# Mutating a minibinder against an HxlR-family transcriptional regulator

The target was an HxlR-family DNA-binding transcriptional regulator from Actinomycetes, or possibly one domain of it.

Target sequence: MSTAAAGPAVGDPGARPVVASTPGERTVVTGRQREECPVTAVLRRVGDKWSPAVLRLLGERPHGYNELDRAIEGISRRVLTRTLRALEAEGYVRRAALGAPPARVEYSLTDQGASLRELLFVLGQWAIAHRPGPVLEAETTSD

Starting binder: SGAAVVAILLAMFEFSQGSVGTKKERTQEMKELEETLEKLIKDHGISPLVAKFLRDLHKAFKKWAEKNGLIKPDQ

A model of the two together, with the target as the first chain:
């Protein structure tokens, strides 16, 4: 039955509001419906490996493509392009062609993107405050 | 605080994975979630920019639930 532990209801006052469960009455949300859910979309961006780095850099100032590629260590150009396309499609990033041909492409945050960046900052601070300390003794071991 | 933001996001996510009960019960759950959202924003010093994001997200989430027949439209 559905006696799954209620995940990490970690003593926070914001315990998830839950309707009491009766097996067999659960509404099934389809995969397509989940993909269209705006909460799922936000969580996908929050959990994406590269989107936070892109959003942080663009929150400081607009960047060109090559600037982003150089600033994000380890990202491939293919992944950077895909990440920027997703952020633009979701309304967080704006792309503009600037100047005379050959025009430079510049990326910047929309208002919605700035809000998401602030959300990510808050989540990051929460994570820092709640991670096990930098393994307080662990930096003494090398391999 | 970040704990309040996490709690709000997780509650909406769990709803989006499937909820139990009748449409009336899910509608009540959504109302309680909105009340909890406002209480957490008030009680935990969430910045205005983040609060606006969470409120806008919740509004879009509620419209999604209505569109998909999971809750009743507002009266």

All structures and binding effects described here came from computation, and none was measured.

## 1. I71->V and K72->P

Introducing I71->V and K72->P into the starting design, the first template, left the modelled interaction about the same. Neither binder loop position held a steady target contact before or after, which probably explains the indifference. Elsewhere, binder V5 gained packing against target L119, and binder R26 against target T27. Neither mutation was kept.

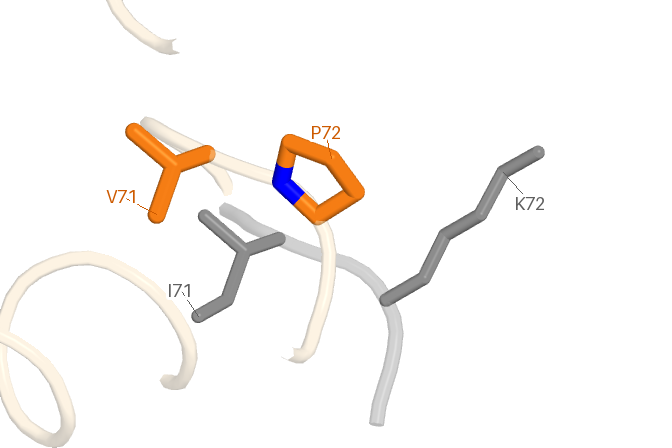
I71->V and K72->P, with old side chains in gray and new ones in orange; target residues, blue in close-ups, are too distant to appear here. In every panel, a dashed line is a polar contact in that particular model; the text goes by what most predictions agree on, which may be fewer bonds.

## 2. L49->S and K72->P

L49->S with K72->P gave a comparable predicted binder, so the template stayed. In binder helix 3, L49 had rested against target S115 and E118, and serine hydrogen-bonded to both instead. A hydroxyl suits these polar partners, but lost packing, including that of binder V50 against target L119, may have offset any benefit.

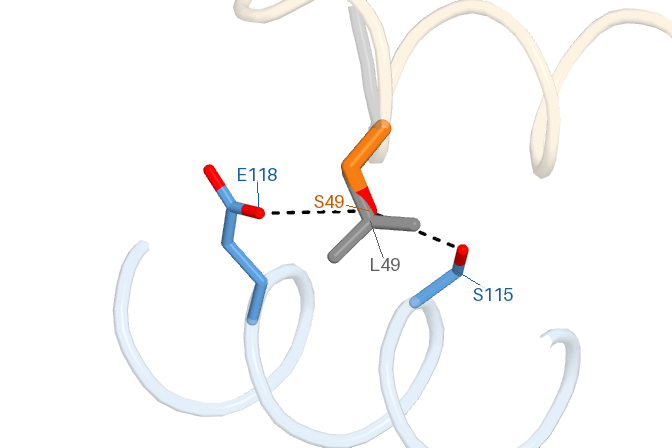
L49->S beside target S115 and E118, with the old binder overlaid on the new pose.

## 3. V5->M and L57->M

With V5->M and L57->M, the modelled interaction got far weaker, and both were discarded. Binder V5 in helix 1 had touched target V122, while L57 in helix 3 had sat against target P38, V39 and V42. The mutant could not be placed reliably on the target. Methionine is also hydrophobic, so its longer, unbranched shape may have been the problem at either site.

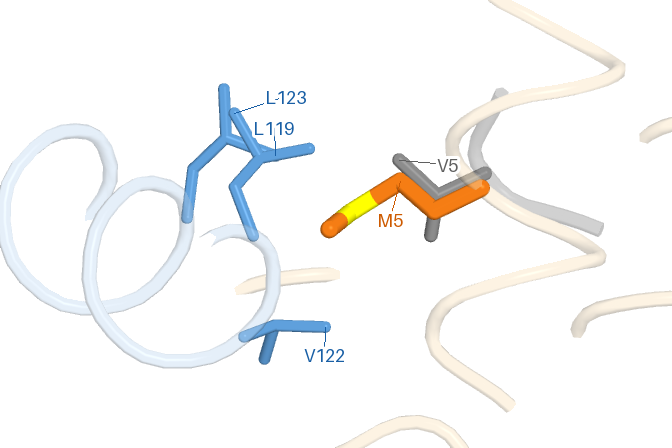
V5->M with target L119, V122 and L123.

## 4. E14->D and S19->Y

Predicted binding hardly moved with E14->D and S19->Y, which were not retained. Shortening binder E14 in helix 1 removed its salt bridge to target R16, suggesting that this ion pair was dispensable. Binder loop residue S19 had only grazed target R26 and T27, and tyrosine merely brushed T27. A backbone hydrogen bond also appeared between binder G21 and target T27.

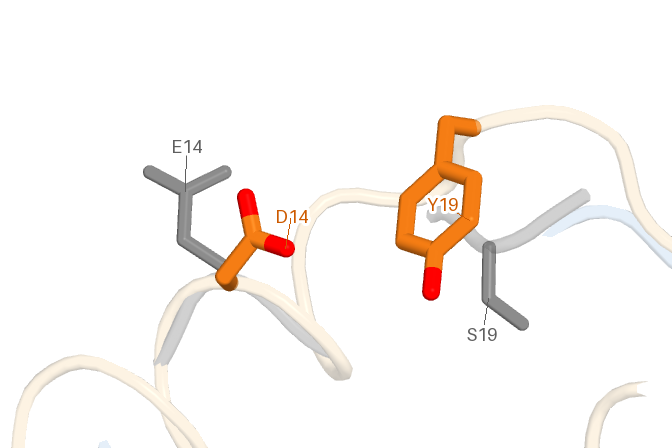
S19->Y and E14->D, with the old binder overlaid on the new pose and no target residue near enough to draw.

## 5. F61->L and I71->V

The mutant carrying F61->L and I71->V was a better predicted binder and became the template. In binder helix 3, F61 had contacted target C37 and V39, whereas leucine retained only V39. Binder position 71 still had no lasting contact, and G21 gained a backbone hydrogen bond to target T27. Since I71->V had been part of neutral mutant 1, a better fit of the smaller leucine is plausible, though it was not tested alone.

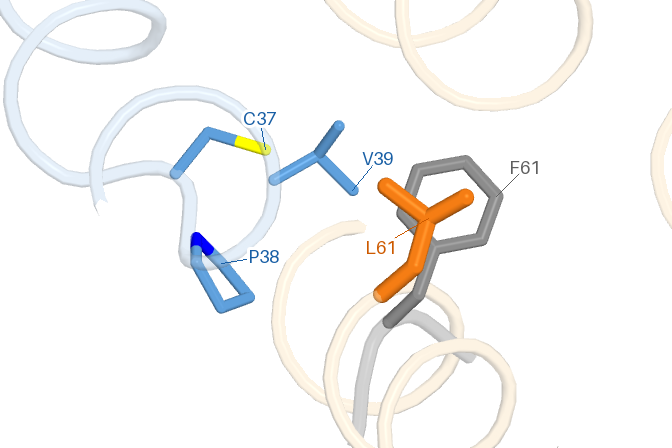
F61->L with target C37, P38 and V39.

## 6. G21->N and R26->F

G21->N and R26->F made little difference to the modelled interaction, and the template stood. Binder loop position 21 kept its main-chain hydrogen bond to target T27, a bond that needs no particular side chain. In helix 2, binder R26 had hydrogen-bonded to target T27, while phenylalanine lay against target V29. The new nonpolar contact may have compensated for the lost polar ones.

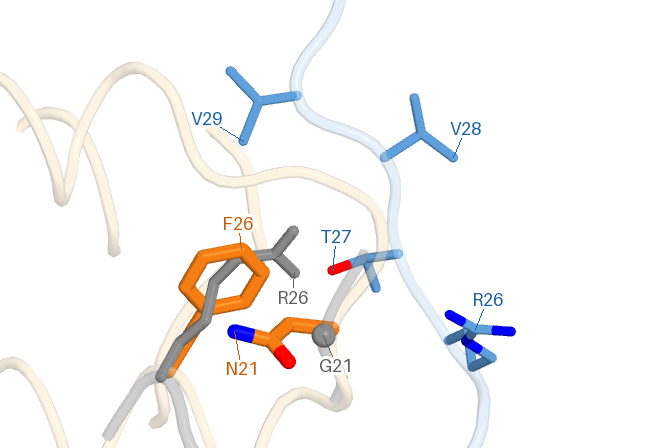
Binder G21->N and R26->F alongside target R26, T27, V28 and V29.

## 7. F53->Y and L57->R

Combining F53->Y with L57->R produced a far poorer predicted binder, which was rejected. Both positions lie in binder helix 3, where F53 had nestled among target V42, S115, L116 and L119, and L57 had covered P38, V39 and V42. No trustworthy bound arrangement emerged. Burying a charge or a hydroxyl on this largely hydrophobic surface was probably costly, although the two effects could not be separated.

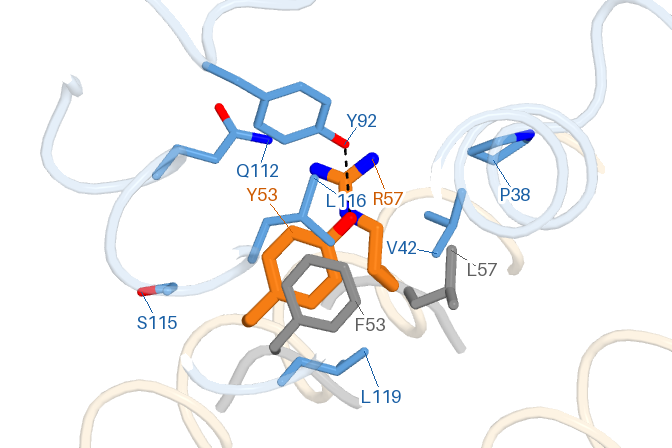
F53->Y and L57->R with target P38, V42, Y92, Q112, S115, L116 and L119.

## 8. G21->E and L49->S

The modelled interaction got stronger with G21->E and L49->S, and both entered the template. Binder E21 kept the backbone pairing with target T27 and added another hydrogen bond to it. Binder S49 replaced leucine's packing against target A114, S115 and E118 with hydrogen bonds to S115 and E118. Meanwhile, binder F53 reached target Y92, and binder L9 lost its packing against target L119.

L49->S had brought no gain in mutant 2, so the benefit may have depended on E21, the combination or the newer template.

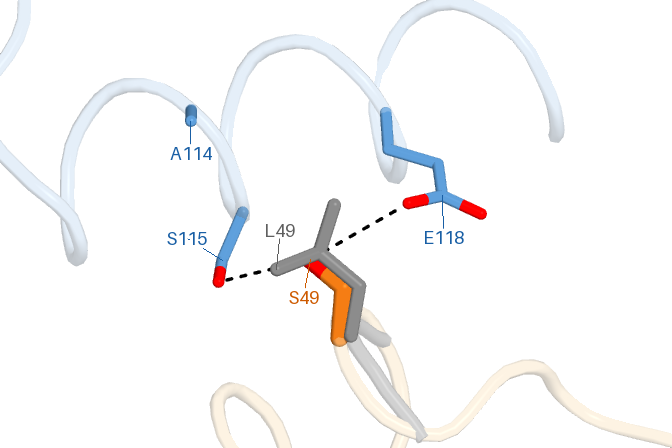
L49->S with target A114, S115 and E118.

## 9. K23->E and S49->G

K23->E plus S49->G yielded an about equally good predicted binder, and neither was adopted. Binder position 23 in helix 2 only skimmed target E25 with either charge. Glycine at binder position 49 kept the backbone hydrogen bond to target S115 but lost the side-chain bonds to S115 and E118, suggesting that the hydroxyl was not essential. Binder V5 also lost its contact with target L119.

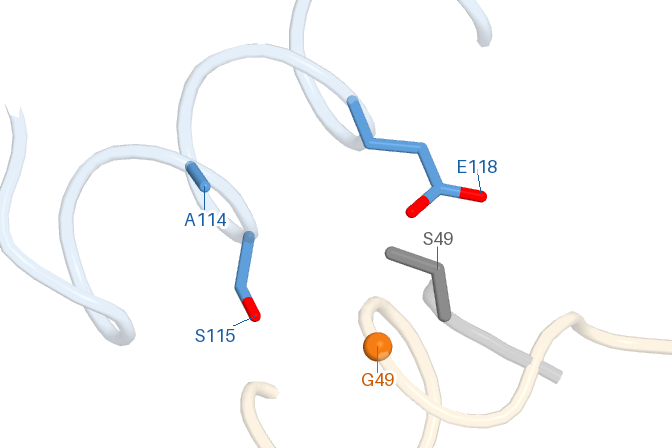
S49->G with target A114, S115 and E118.

## 10. A3->G and S49->A

After A3->G and S49->A, the modelled interaction was essentially unchanged, so the template was retained. Binder position 3 in helix 1 remained at the fringe of target W126. Alanine at binder position 49 gave up the hydrogen bonds to target S115 and E118 and scarcely reached either, another sign that those bonds contributed little.

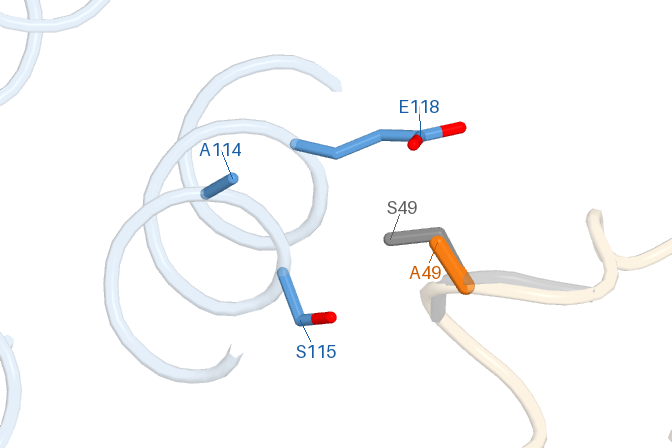
S49->A with target A114, S115 and E118.

## 11. A3->E and S47->T

A3->E and S47->T left predicted binding roughly level and were not carried forward. The longer glutamate at binder position 3 leaned on target W126, without evident benefit. At binder loop position 47, threonine preserved serine's hydrogen bond to target E118, as one might expect when both side chains carry a hydroxyl.

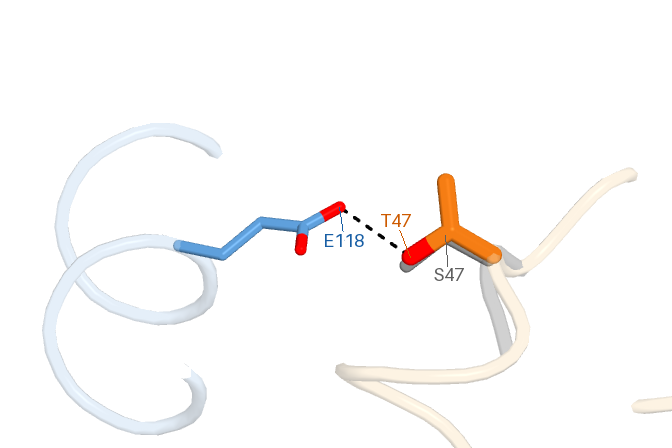
S47->T beside target E118.

## 12. V6->L and F13->D

Together, V6->L and F13->D made a better predicted binder, which became the template. Both helix 1 positions kept their partners: binder L6 met target W126, and binder D13 met target L43. Packing was lost between binder V5 and target V122, and between binder L9 and target L123. These contacts do not explain the gain, especially as aspartate is an unusual partner for leucine, and neither mutation can be credited alone.

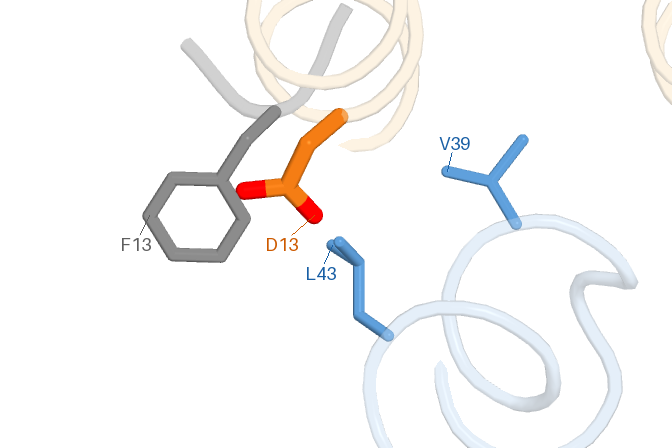
F13->D with target V39 and L43.

## 13. M12->E and F53->Y

M12->E with F53->Y weakened the modelled interaction, and the pair was dropped. Binder position 12 in helix 1 still touched target V39, now setting a charge against a nonpolar side chain. Binder Y53 kept most of phenylalanine's contacts and hydrogen-bonded to target Y92, but lost Q112. Binder E21 and R26 also lost their hydrogen bonds to the backbone of target T27. As in mutant 7, added polarity on the hydrophobic face was a likely cause.

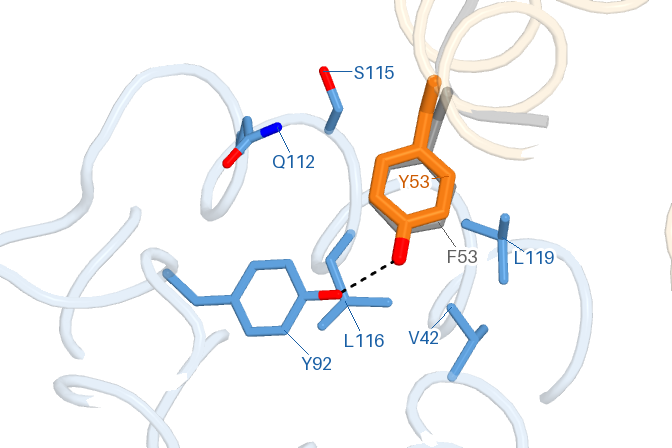
F53->Y among target V42, Y92, Q112, S115, L116 and L119.

## 14. L6->I and Q17->W

The L6->I and Q17->W mutant was a poorer predicted binder and was set aside. Binder I6 touched target L123 as well as W126. In the binder loop, Q17 had hardly reached target V29 and R34, whereas tryptophan settled against R34, and binder V20 gained contact with target T27. The added packing does not account for the decline.

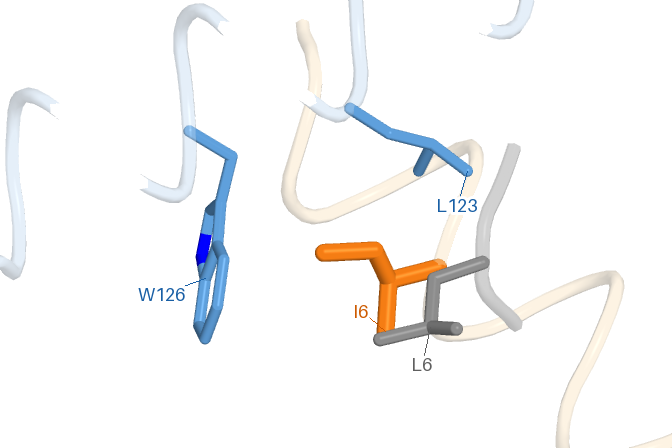
L6->I with target L123 and W126.

## 15. L6->F and E21->M

The modelled interaction held about steady with L6->F and E21->M, leaving the template in place. Binder F6 added target L123 to the W126 contact without apparent reward. Binder M21 maintained the backbone pairing with target T27 and made a further hydrogen bond to it, so a negative charge at position 21 seemed unnecessary.

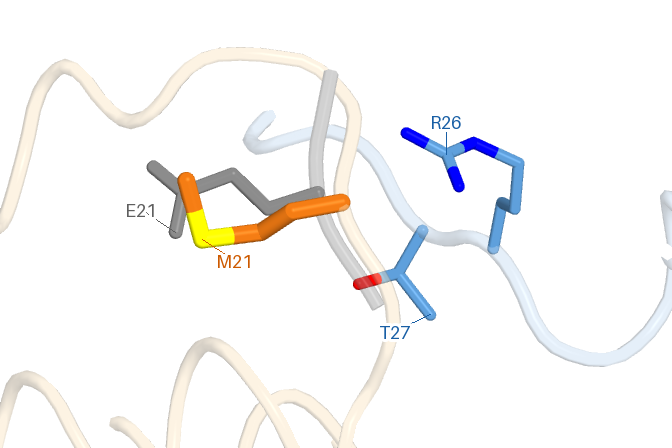
E21->M beside target R26 and T27.

## 16. Q17->D and V50->M

Q17->D and V50->M made the modelled interaction far weaker, and neither was kept. Binder D17 had only a glancing contact with target R34. In helix 3, binder M50 touched target E118 and L119, as valine had. However, binder V5 lost target L119 and L123, and binder S49 lost a hydrogen bond to target S115, while binder L9 regained L119. The longer methionine may have disturbed its neighbours, though an effect of D17 cannot be excluded.

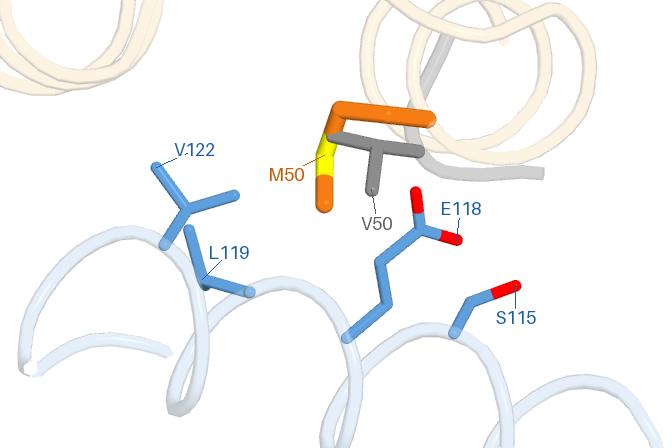
V50->M with target S115, E118, L119 and V122.

## 17. L9->Y and L57->E

Pairing L9->Y with L57->E gave a far poorer predicted binder, so the template remained. In helix 1, binder L9 had lightly touched target V39, V42, L43, L119 and L123, while binder L57 had covered P38, V39 and V42. The mutant's position on the target was uncertain. Tyrosine may have crowded this nonpolar surface, and glutamate would be costly to bury there.

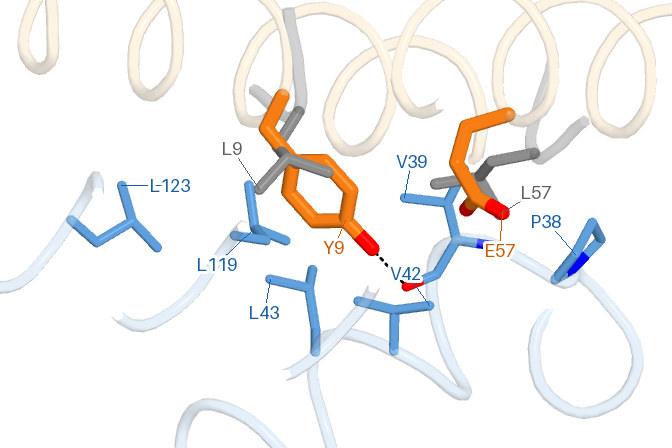
L9->Y and L57->E with target P38, V39, V42, L43, L119 and L123.

## 18. S16->A and E21->G

With S16->A and E21->G, the modelled interaction got weaker, and both were rejected. Binder position 16 in helix 1 stayed in marginal contact with target V29, R34 and C37. Binder G21 kept the backbone pairing with target T27 and added a bond, but binder R26 lost its hydrogen bonds to T27. Mutant 6 had tolerated that loss, so a more flexible glycine loop is another possible cause, as is the missing S16 hydroxyl.

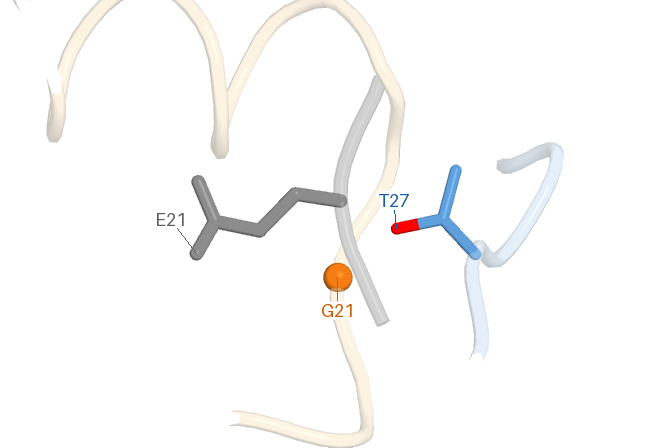
E21->G beside target T27.

## 19. L6->A and E21->D

L6->A and E21->D produced a similar predicted binder and were not adopted. Even alanine at binder position 6 contacted target W126, and binder D21 preserved the backbone hydrogen bond to target T27. Neither contact appeared to require the longer side chain.

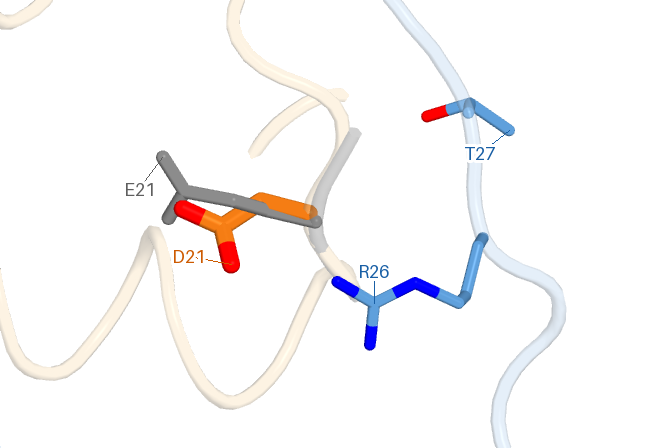
E21->D with target R26 and T27, and the old binder overlaid on the new pose.

## The final design and what the target wants

Mutant 12 was the best overall, a far better predicted binder than the starting design, with a confidently modelled interface. It carried V6->L, F13->D, G21->E, L49->S, F61->L and I71->V.

Final binder: SGAAVLAILLAMDEFSQGSVETKKERTQEMKELEETLEKLIKDHGISPSVAKFLRDLHKALKKWAEKNGLVKPDQ

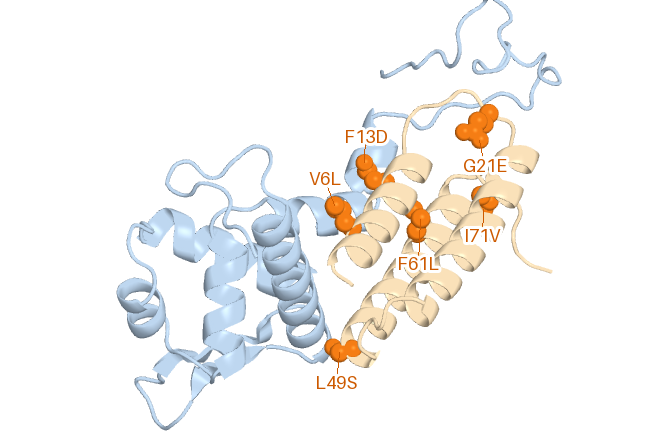
The final complex, with the target in pale blue, the binder in pale orange and side chains that differ from the start as orange spheres.

The predictions favored a closely fitted hydrophobic face on binder helix 3. V50 and L54 met target L119, F53 spanned target V42, Y92, L116 and L119, and L57, A60 and L61 covered the patch around target P38 and V39. Binder W64 and N68 added packing and hydrogen bonds around target Q33, although neither was varied. Helix 1 contributed nonpolar contacts from V5 to target L119 and L123, and from M12 to target V39.

The edges were more permissive. Binder position 6 reached target W126 with small or large nonpolar side chains, position 13 accepted aspartate, and position 49 accepted serine, glycine or alanine. Binder position 21 paired with target T27 through its backbone, and mutants with glutamate, aspartate or methionine there fared alike, while glycine looked less favorable.

The predictions argued against adding charge, polarity or length to the hydrophobic centre. Every mutant that replaced binder L57 was a far poorer predicted binder, as was the one containing V50->M, and both containing F53->Y lost ground. Because the mutations came in pairs, these preferences remain inferences, but they favor keeping V50, F53 and L57 and exploring around them.